# Antibody Fv design against a phage protein

Target, a phage protein (possibly one domain of it): MSKRTDNFIYFCKYYFSDYLPSLGIEVLNHNETSHGTMEGVKTYYIANILYEGQELTITIDLEEFNNATSMHNMLEIVNKHTYNCMFMYDMDTHSTKDIDDFFKLMYF

Starting Fv, numbered sequentially along each chain: VH: QVQLQQPGAEVVKPGASVRLSCKASGYSFRFYLMNWVKQRPGQGLEWIGNIVPRNGHTNHNEKFKSKATLTADTSSSTAYMQLSSLTSDDSAVYYCARVLGFTYRLAYWGQGTTLTVSS VL: DVQMTQSPASLSVSVGETVTITCRASENIFEMLAWYQQKQGKSPQLLVYAADELAAGVPSRFSGSGSGTQYSLKINSLQSEDFGSYYCQHDFRLPLTFGSGTKLEIK

Backbone model:
């Protein structure tokens, strides 16, 4: 397993074990998974969370981390996936102001 | 623009409790961690804890777990910290601070409330 | 808990000088480090985040660096408005902890 793959898995373990629970978001389970393809091994990180009574599945491809060089960059990538999942279930409650604040959450 | 408004001063007697407030404006209050930080005169900064206003979830520095109770009222966009069983060691400036985005970074600070515990 | 050791505790310098303030973390914090400036009688203000990123509106004479457990804040060509206290803080995990601070006094 490459050094980049180890860093990705380490960060995802931290994020789903420590960071998300600190926001009061229940993480039901999370793990890395890999399978072989014609082009080599593909690695993903999968987490199931409980958001507003709904079980959501977050799947993150190792290849999104190819250009990430810091934990800050990795945090941005994983937060984007997490928030997109939660946003899809909050669409009918978002106002124009909430949409602007959602954008700021994603990038600031 | 983000603003965090705190009362300037509070004077209380030993043994009492006090509830400090932090009124937020200029952003969607419910989405961002609100933190509380203590600074004794001429001393450094101590993180007390934070709250997620959306769901009321709190995290505490163990040192302050029995001293401080954190709450938030989303209808008034106001965070509260109650300090109990006050002693002179609780005399300090108390800041509220909002995080930067989806981080623990403390980007926006209130002006602080100076708490004086004296008989 | 991550402990932050900051040095020096105070520094007396002249306008135009270059200063360096250091922080050591008790464990790897993966560049999850912020610097705050606190002017006399004011609240702290975020200066640097992610070890080397300047917060909005911060002059380019400030720079942060470091990795692992060792971090620095550098102020080039010190200005009179830069006096005050500086604190490092890790934002890697809870509890958040600050360095003890550096009081920067202008001669």
């Amino acid at each position: 397993m490459s050094k980049r793959t180890d860093n990705f898995i380490y960060f995802c373990k931290y994020y789903f074990s420590d960071y998300l629970p600190s926001l009061g978001i229940e993480v039901l389970n999370h793990n890395e998974t890999s399978h072989g393809t014609m082009e080599g091994v593909k690695t993903y990180y999968i987490a199931n969370i409980l958001y507003e009574g709904q079980e959501l599945t977050i799947t993150i491809d190792l290849e999104e981390f190819n250009n990430a060089t810091s934990m800050h960059n990795m945090l941005e990538i994983v937060n984007k996936h997490t928030y997109n999942c939660m946003f899809m279930y909050d669409m009918d409650t978002h106002s124009t102001k909430d949409i602007d604040d959602f954008f700021k959450l994603m990038y600031f | 623009q983000v603003q965090l408004q705190q009362p300037g001063a509070e004077v209380v007697k030993p043994g009492a409790s006090v509830r400090l407030s932090c009124k937020a404006s200029g952003y969607s209050f419910r989405f961002y961690l609100m933190n509380w930080v203590k600074q004794r005169p001429g001393q450094g900064l101590e993180w007390i804890g934070n709250i997620v206003p959306r769901n009321g979830h709190t995290n505490h520095n163990e040192k302050f777990k029995s001293k401080a109770t954190l709450t938030a009222d989303t209808s008034s966009s106001t965070a509260y910290m109650q300090l109990s069983s006050l002693t002179s060691d609780d005399s300090a400036v108390y800041y509220c601070a909002r995080v930067l985005g989806f981080t623990y970074r403390l980007a926006y600070w209130g002006q602080g409330t100076t708490l004086t515990v004296s008989s | 808990d991550v402990q932050m050791t900051q040095s020096p505790a105070s520094l007396s310098v002249s306008v135009g000088e270059t200063v360096t303030i250091t922080c050591r973390a008790s464990e790897n914090i993966f560049e999850m480090l912020a610097w705050y400036q606190q002017k006399q009688g004011k609240s702290p203000q975020l200066l640097v985040y992610a070890a080397d990123e300047l917060a909005a509106g911060v002059p380019s004479r400030f720079s942060g660096s470091g990795s692992g457990t060792q971090y620095s804040l550098k102020i080039n060509s010190l200005q009179s408005e830069d006096f005050g206290s500086y604190y490092c803080q890790h934002d890697f995990r809870l509890p958040l902890t600050f360095g003890s601070g550096t009081k920067l006094e202008i001669k």

All structures and binding changes here are computational predictions, and none has been confirmed by measurement.

## CDR-H3 and its neighbouring loops

Heavy-chain L100Y+F102L with light-chain L94I likely favors complex formation. In CDR-H3, L100 has no stable contact, whereas Y100 lies against target Y107 and F108 and hydrogen-bonds to the Y107 backbone. L102 keeps the phenylalanine's contacts and adds packing with target N79. Light-chain position 94 only grazes target S22 either way. The credit cannot be divided, and this mutant becomes the parent sequence.

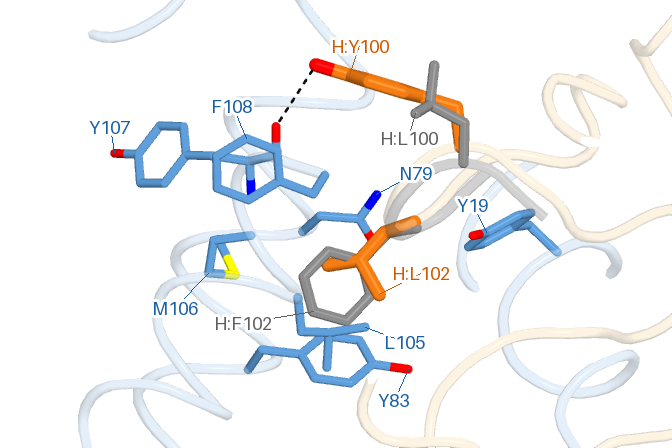
Heavy-chain F102L and L100Y near target Y83, L105, Y107 and F108, with old side chains gray, new ones orange and target residues blue. Dashes in these pictures mark polar contacts in a single prediction; the text goes by what most predictions agree on, which may be fewer bonds.

With heavy-chain Y100R and light-chain Y49L+F92Y, the binder is predicted to bind the target less tightly. R100 keeps the bond to target Y107 but loses the aromatic packing. Light-chain position 49, in the framework, still hardly reaches target H72, and position 92 keeps its hold on target Y14. The whole binder also shifts, obscuring the cause.

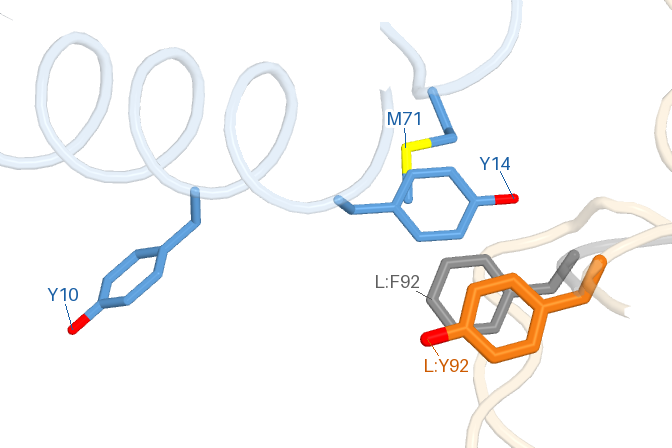
Light-chain F92Y with target Y10, Y14 and M71.

Heavy-chain R98K gives a predicted hit comparable to the parent sequence. At the base of CDR-H3, arginine hydrogen-bonds to the backbone of target F108, while lysine makes no lasting contact. That bond seems dispensable, at least with a long, positive replacement.

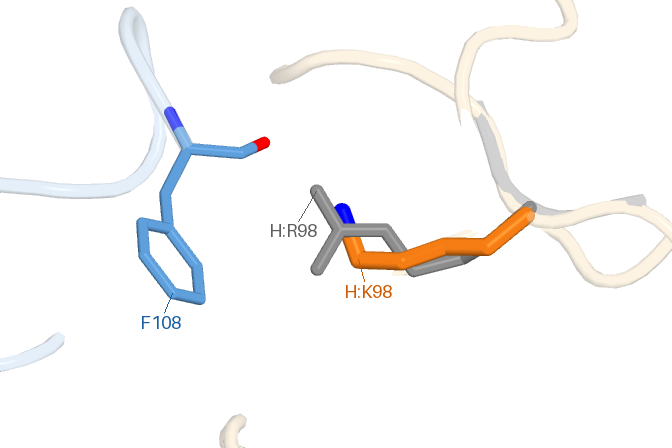
Heavy-chain R98K with target F108.

For predicted binding, heavy-chain Y104L is neutral. The tyrosine packs against target Y19 and S22 and hydrogen-bonds to S22. Leucine cannot form that bond but adds contact with target L23, plausibly an even trade. The parent sequence keeps Y104.

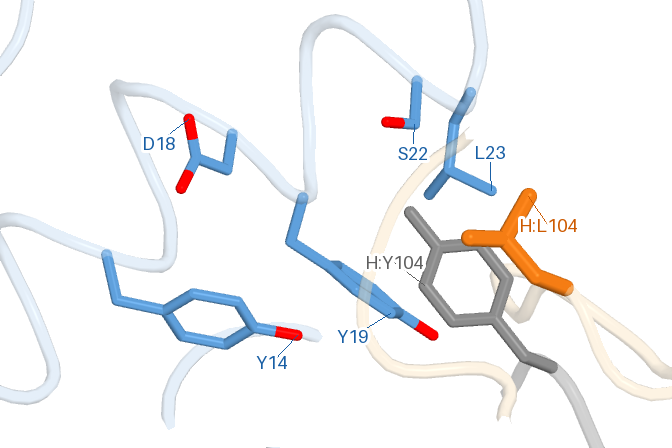
Heavy-chain Y104L with target Y19, S22 and L23.

The affinity of heavy-chain H57T with light-chain A50E+F92M is estimated to be lower than that of the parent sequence. In CDR-H2, the smaller T57 loses target S22. Light-chain E50 adds a hydrogen bond to target H72, but M92 gives up packing with target Y14. CDR-H3 also loses its backbone bonds to target Y107 and F108, so the losses may simply outweigh the new bond.

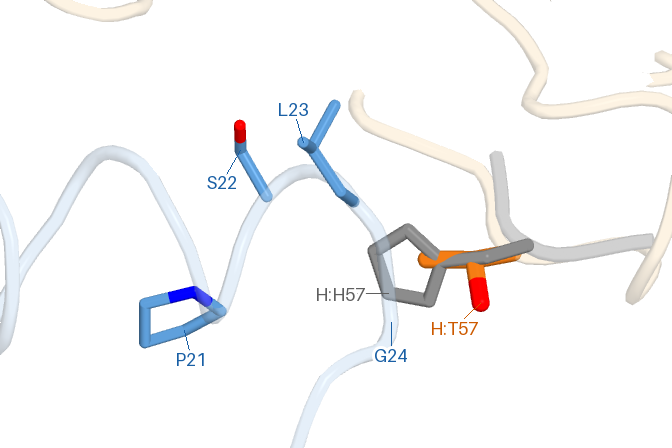
Heavy-chain H57T with target S22, L23 and G24.

In this model, heavy-chain L102Y with light-chain Y49R+F92L appears to leave the binder much worse at binding. Y102 meets target F102 but loses target Y83, L105 and the backbone bond to N79, suggesting that tyrosine fits this site poorly. Contacts at the two light-chain positions are unchanged, although those mutations may share the blame.

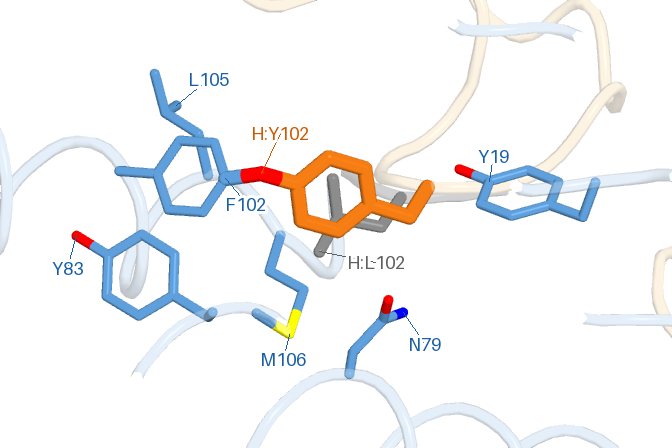
Heavy-chain L102Y with target N79, Y83, F102 and L105.

## CDR-H1 and the middle of CDR-H3

Heavy-chain R30Y likely leaves complex formation unaffected. In the parent sequence this CDR-H1 arginine has no stable partner, and tyrosine only brushes target K97. The position seems peripheral, and R30 stays.

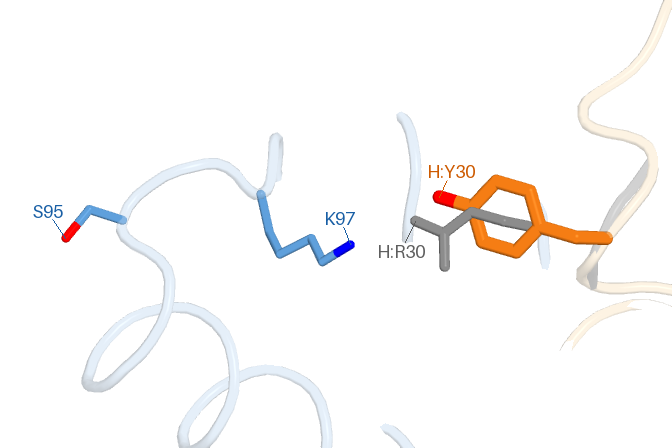
Heavy-chain R30Y with target S95 and K97.

With heavy-chain L102F+T103S and light-chain R93K, the binder is predicted to bind less tightly. F102 and S103 reproduce the contacts of the residues they replace. In CDR-L3, however, K93 loses the arginine's salt bridge to target D18, and heavy-chain Y100 loses its bond to target Y107. Either loss could contribute.

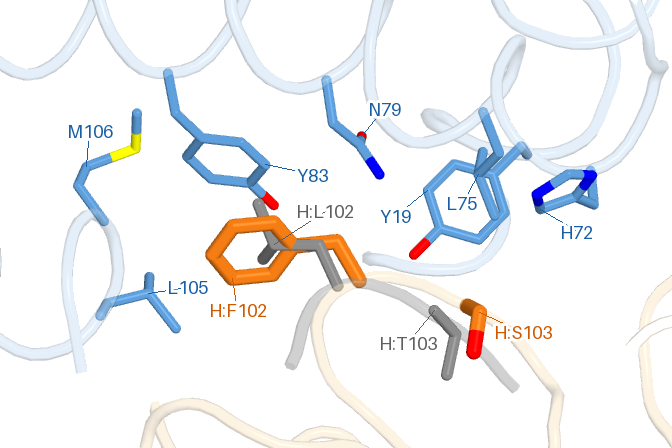
Heavy-chain L102F+T103S with target Y19, N79, Y83 and L105.

Heavy-chain Y104H gives a stronger predicted hit than the parent sequence. Histidine gives up target Y19 but keeps the hydrogen bond to S22 and gains packing with L23. Tyrosine offers the bond and leucine the L23 contact, so the smaller polar ring may benefit from supplying both. H104 joins the parent sequence.

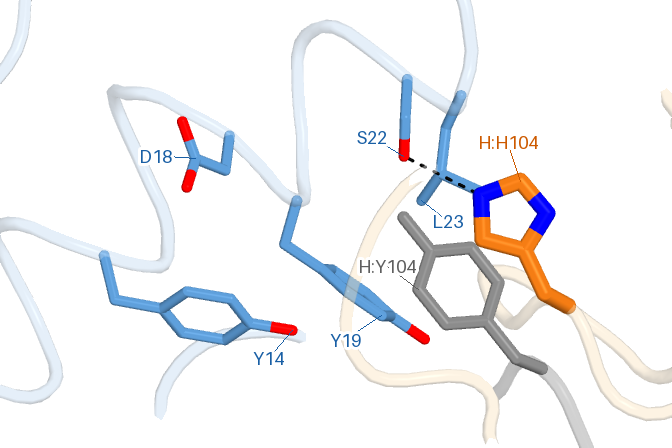
Heavy-chain Y104H with target Y19, S22 and L23.

As far as modelled binding goes, heavy-chain Y100L is neutral. Leucine still rests against target F108 but loses Y107. Y100 is retained, though this reversion suggests that its ring is not essential in the current sequence.

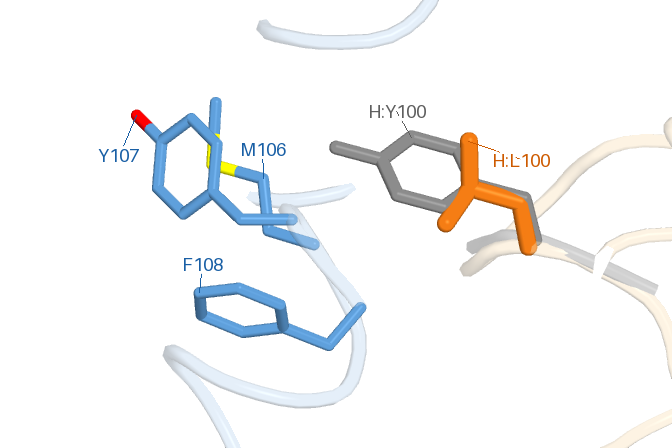
Heavy-chain Y100L with target Y107 and F108.

The heavy-chain L102Q mutant's affinity is estimated to be higher than that of the parent sequence. Glutamine loses the backbone bond to target Y19 and packing with L23, N79 and T82. It keeps Y83, L105 and the backbone bond to N79, gains M106, and hydrogen-bonds to the L105 backbone. Its amide probably satisfies a polar group that leucine's side chain cannot. Q102 is carried forward.

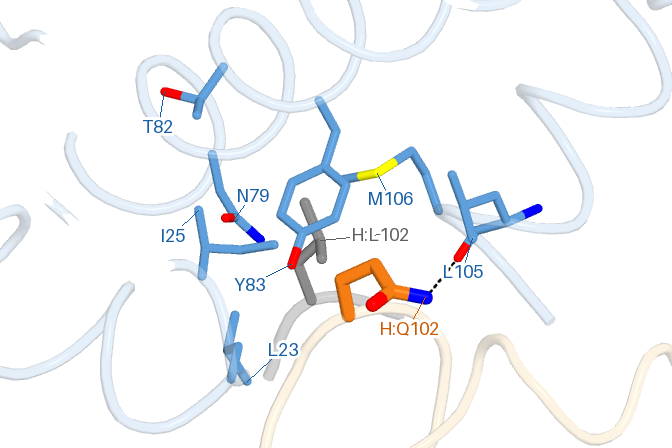
Heavy-chain L102Q with target N79, Y83, L105 and M106.

## CDR-H2, the base of CDR-H3 and the light-chain loops

In this model, heavy-chain H57Y appears to leave the binder no better or worse at binding. Both rings lie against target G24, but only histidine hydrogen-bonds to the P21 backbone. A new salt bridge from heavy-chain R105 to target E76 may compensate. H57 stays.

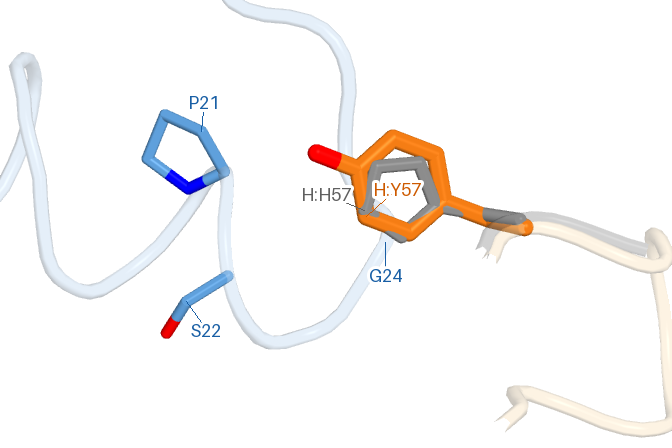
Heavy-chain H57Y with target P21, S22 and G24.

Heavy-chain R98N likely disfavors complex formation strongly. The bond to target F108 disappears, the binder shifts, and CDR-H1 loses contacts with target K104 and L105. Lysine drops the same F108 bond at no apparent cost, so length or positive charge may be what matters here, perhaps by supporting the loop.

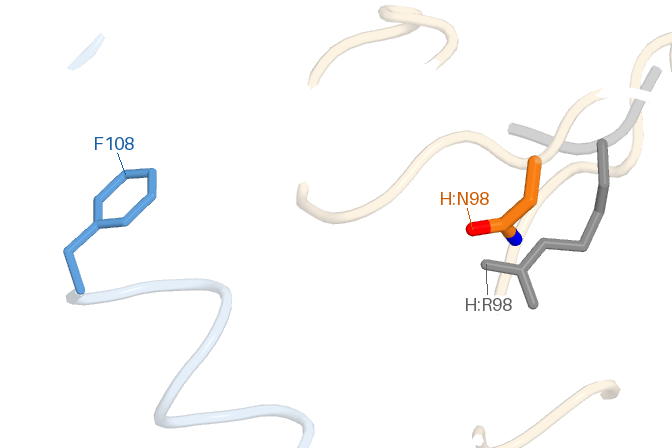
Heavy-chain R98N with target F108.

With light-chain F92W, the binder is expected to bind just as tightly. Tryptophan preserves the packing and backbone bond with target Y14 and also reaches M71. The larger ring seems to fit without adding anything, and F92 is kept.

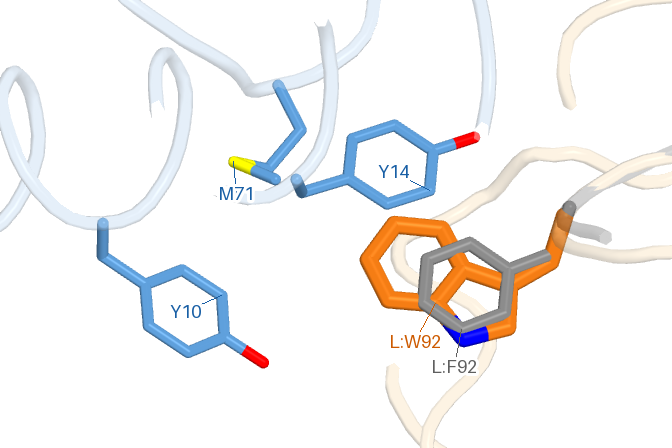
Light-chain F92W with target Y10, Y14 and M71.

Heavy-chain N59F is predicted to be a hit on a par with the parent sequence. It swaps a hydrogen bond to the target S22 backbone for packing against that residue, while heavy-chain N55 and H57 lose their contacts with target G24 and P21. CDR-H2 seems to tolerate rearrangement, but N59 remains.

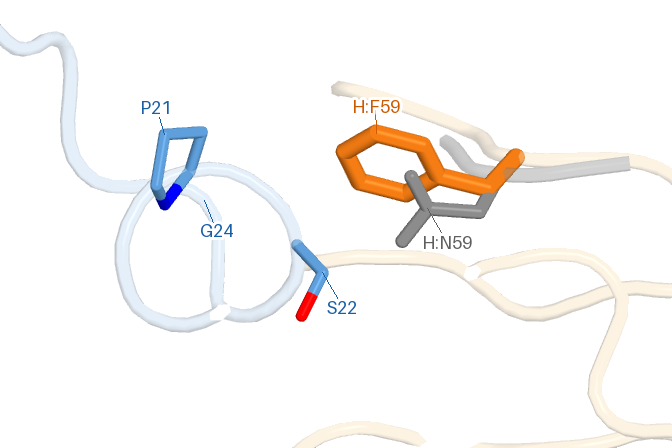
Heavy-chain N59F with target P21, S22 and G24.

For predicted binding, heavy-chain N55K with light-chain F30V+D91S is highly detrimental. K55 loses the hydrogen bond to the target G24 backbone. In CDR-L1, V30 keeps target M71 but no longer reaches Y10, while light-chain position 91 stays at the fringe of target Y14 and Y19. Several other heavy-chain hydrogen bonds vanish, and no single mutation can be blamed.

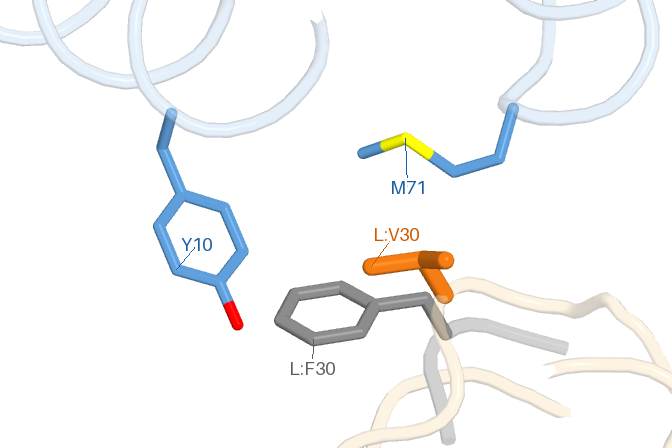
Light-chain F30V with target Y10 and M71.

## CDR-H1 and CDR-H2

The heavy-chain Y32W mutant's affinity is estimated to be lower than that of the parent sequence. Tryptophan packs against target L105 and F108 but loses the tyrosine's bond to the K104 backbone. Heavy-chain Y100 and Q102 also lose their bonds to target Y107 and L105, suggesting that the bulkier ring disturbs CDR-H3.

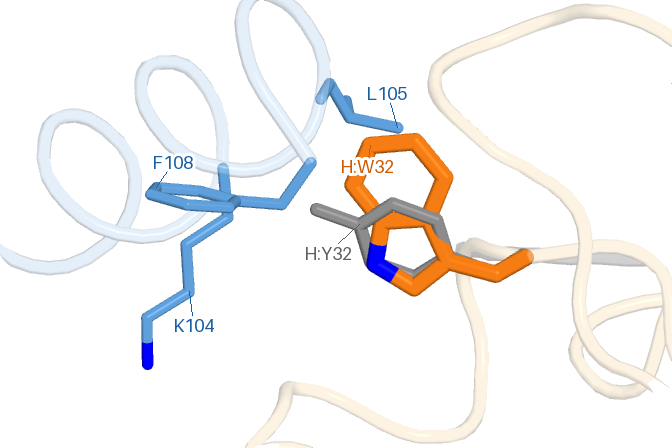
Heavy-chain Y32W with target K104, L105 and F108.

In this model, heavy-chain R54K appears to leave binding no better or worse. The arginine only skims target I25, whereas lysine forms a salt bridge with target E52. An ion pair at the rim may gain little in competition with water, and R54 stays.

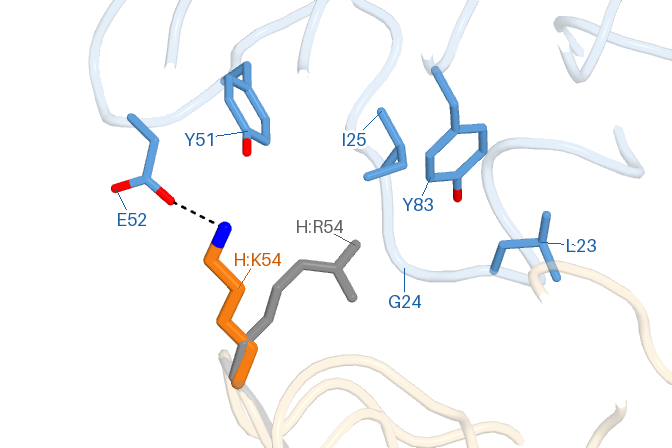
Heavy-chain R54K with target I25 and E52.

## The resulting design

The best design carries heavy-chain L100Y+F102Q+Y104H and light-chain L94I. It is predicted to bind far better than the starting Fv, with a confidently modelled interface.

Final Fv: VH: QVQLQQPGAEVVKPGASVRLSCKASGYSFRFYLMNWVKQRPGQGLEWIGNIVPRNGHTNHNEKFKSKATLTADTSSSTAYMQLSSLTSDDSAVYYCARVYGQTHRLAYWGQGTTLTVSS VL: DVQMTQSPASLSVSVGETVTITCRASENIFEMLAWYQQKQGKSPQLLVYAADELAAGVPSRFSGSGSGTQYSLKINSLQSEDFGSYYCQHDFRIPLTFGSGTKLEIK

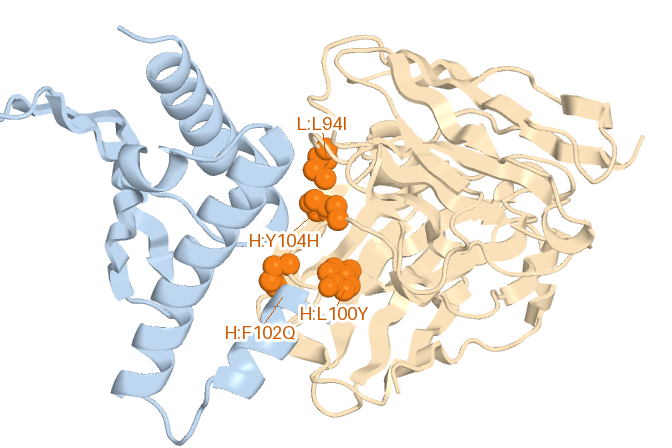
The final complex, with the target pale blue, the binder pale orange and side chains that differ from the start as orange spheres.

## What the target wants

The predictions favor CDR-H3 side chains that both pack and hydrogen-bond: glutamine at heavy-chain 102, against target Y83, L105 and M106, and histidine at heavy-chain 104, against target S22 and L23. They also favor a long, positive residue at heavy-chain 98 and tyrosine at heavy-chain 32. Heavy-chain 100 accepts tyrosine or leucine beside target F108.

On the light chain, the favored design has F30 against target Y10 and M71, an aromatic ring at 92 against Y14, and R93 paired with D18, although the evidence for F30 and R93 comes only from combined mutations. Heavy-chain 30, 54, 57 and 59 each tolerate the single mutation tried.

The predictions argue against asparagine at heavy-chain 98, tryptophan at heavy-chain 32 and, less certainly, tyrosine at heavy-chain 102. Extra bulk or a new salt bridge at the rim brings no predicted gain by itself.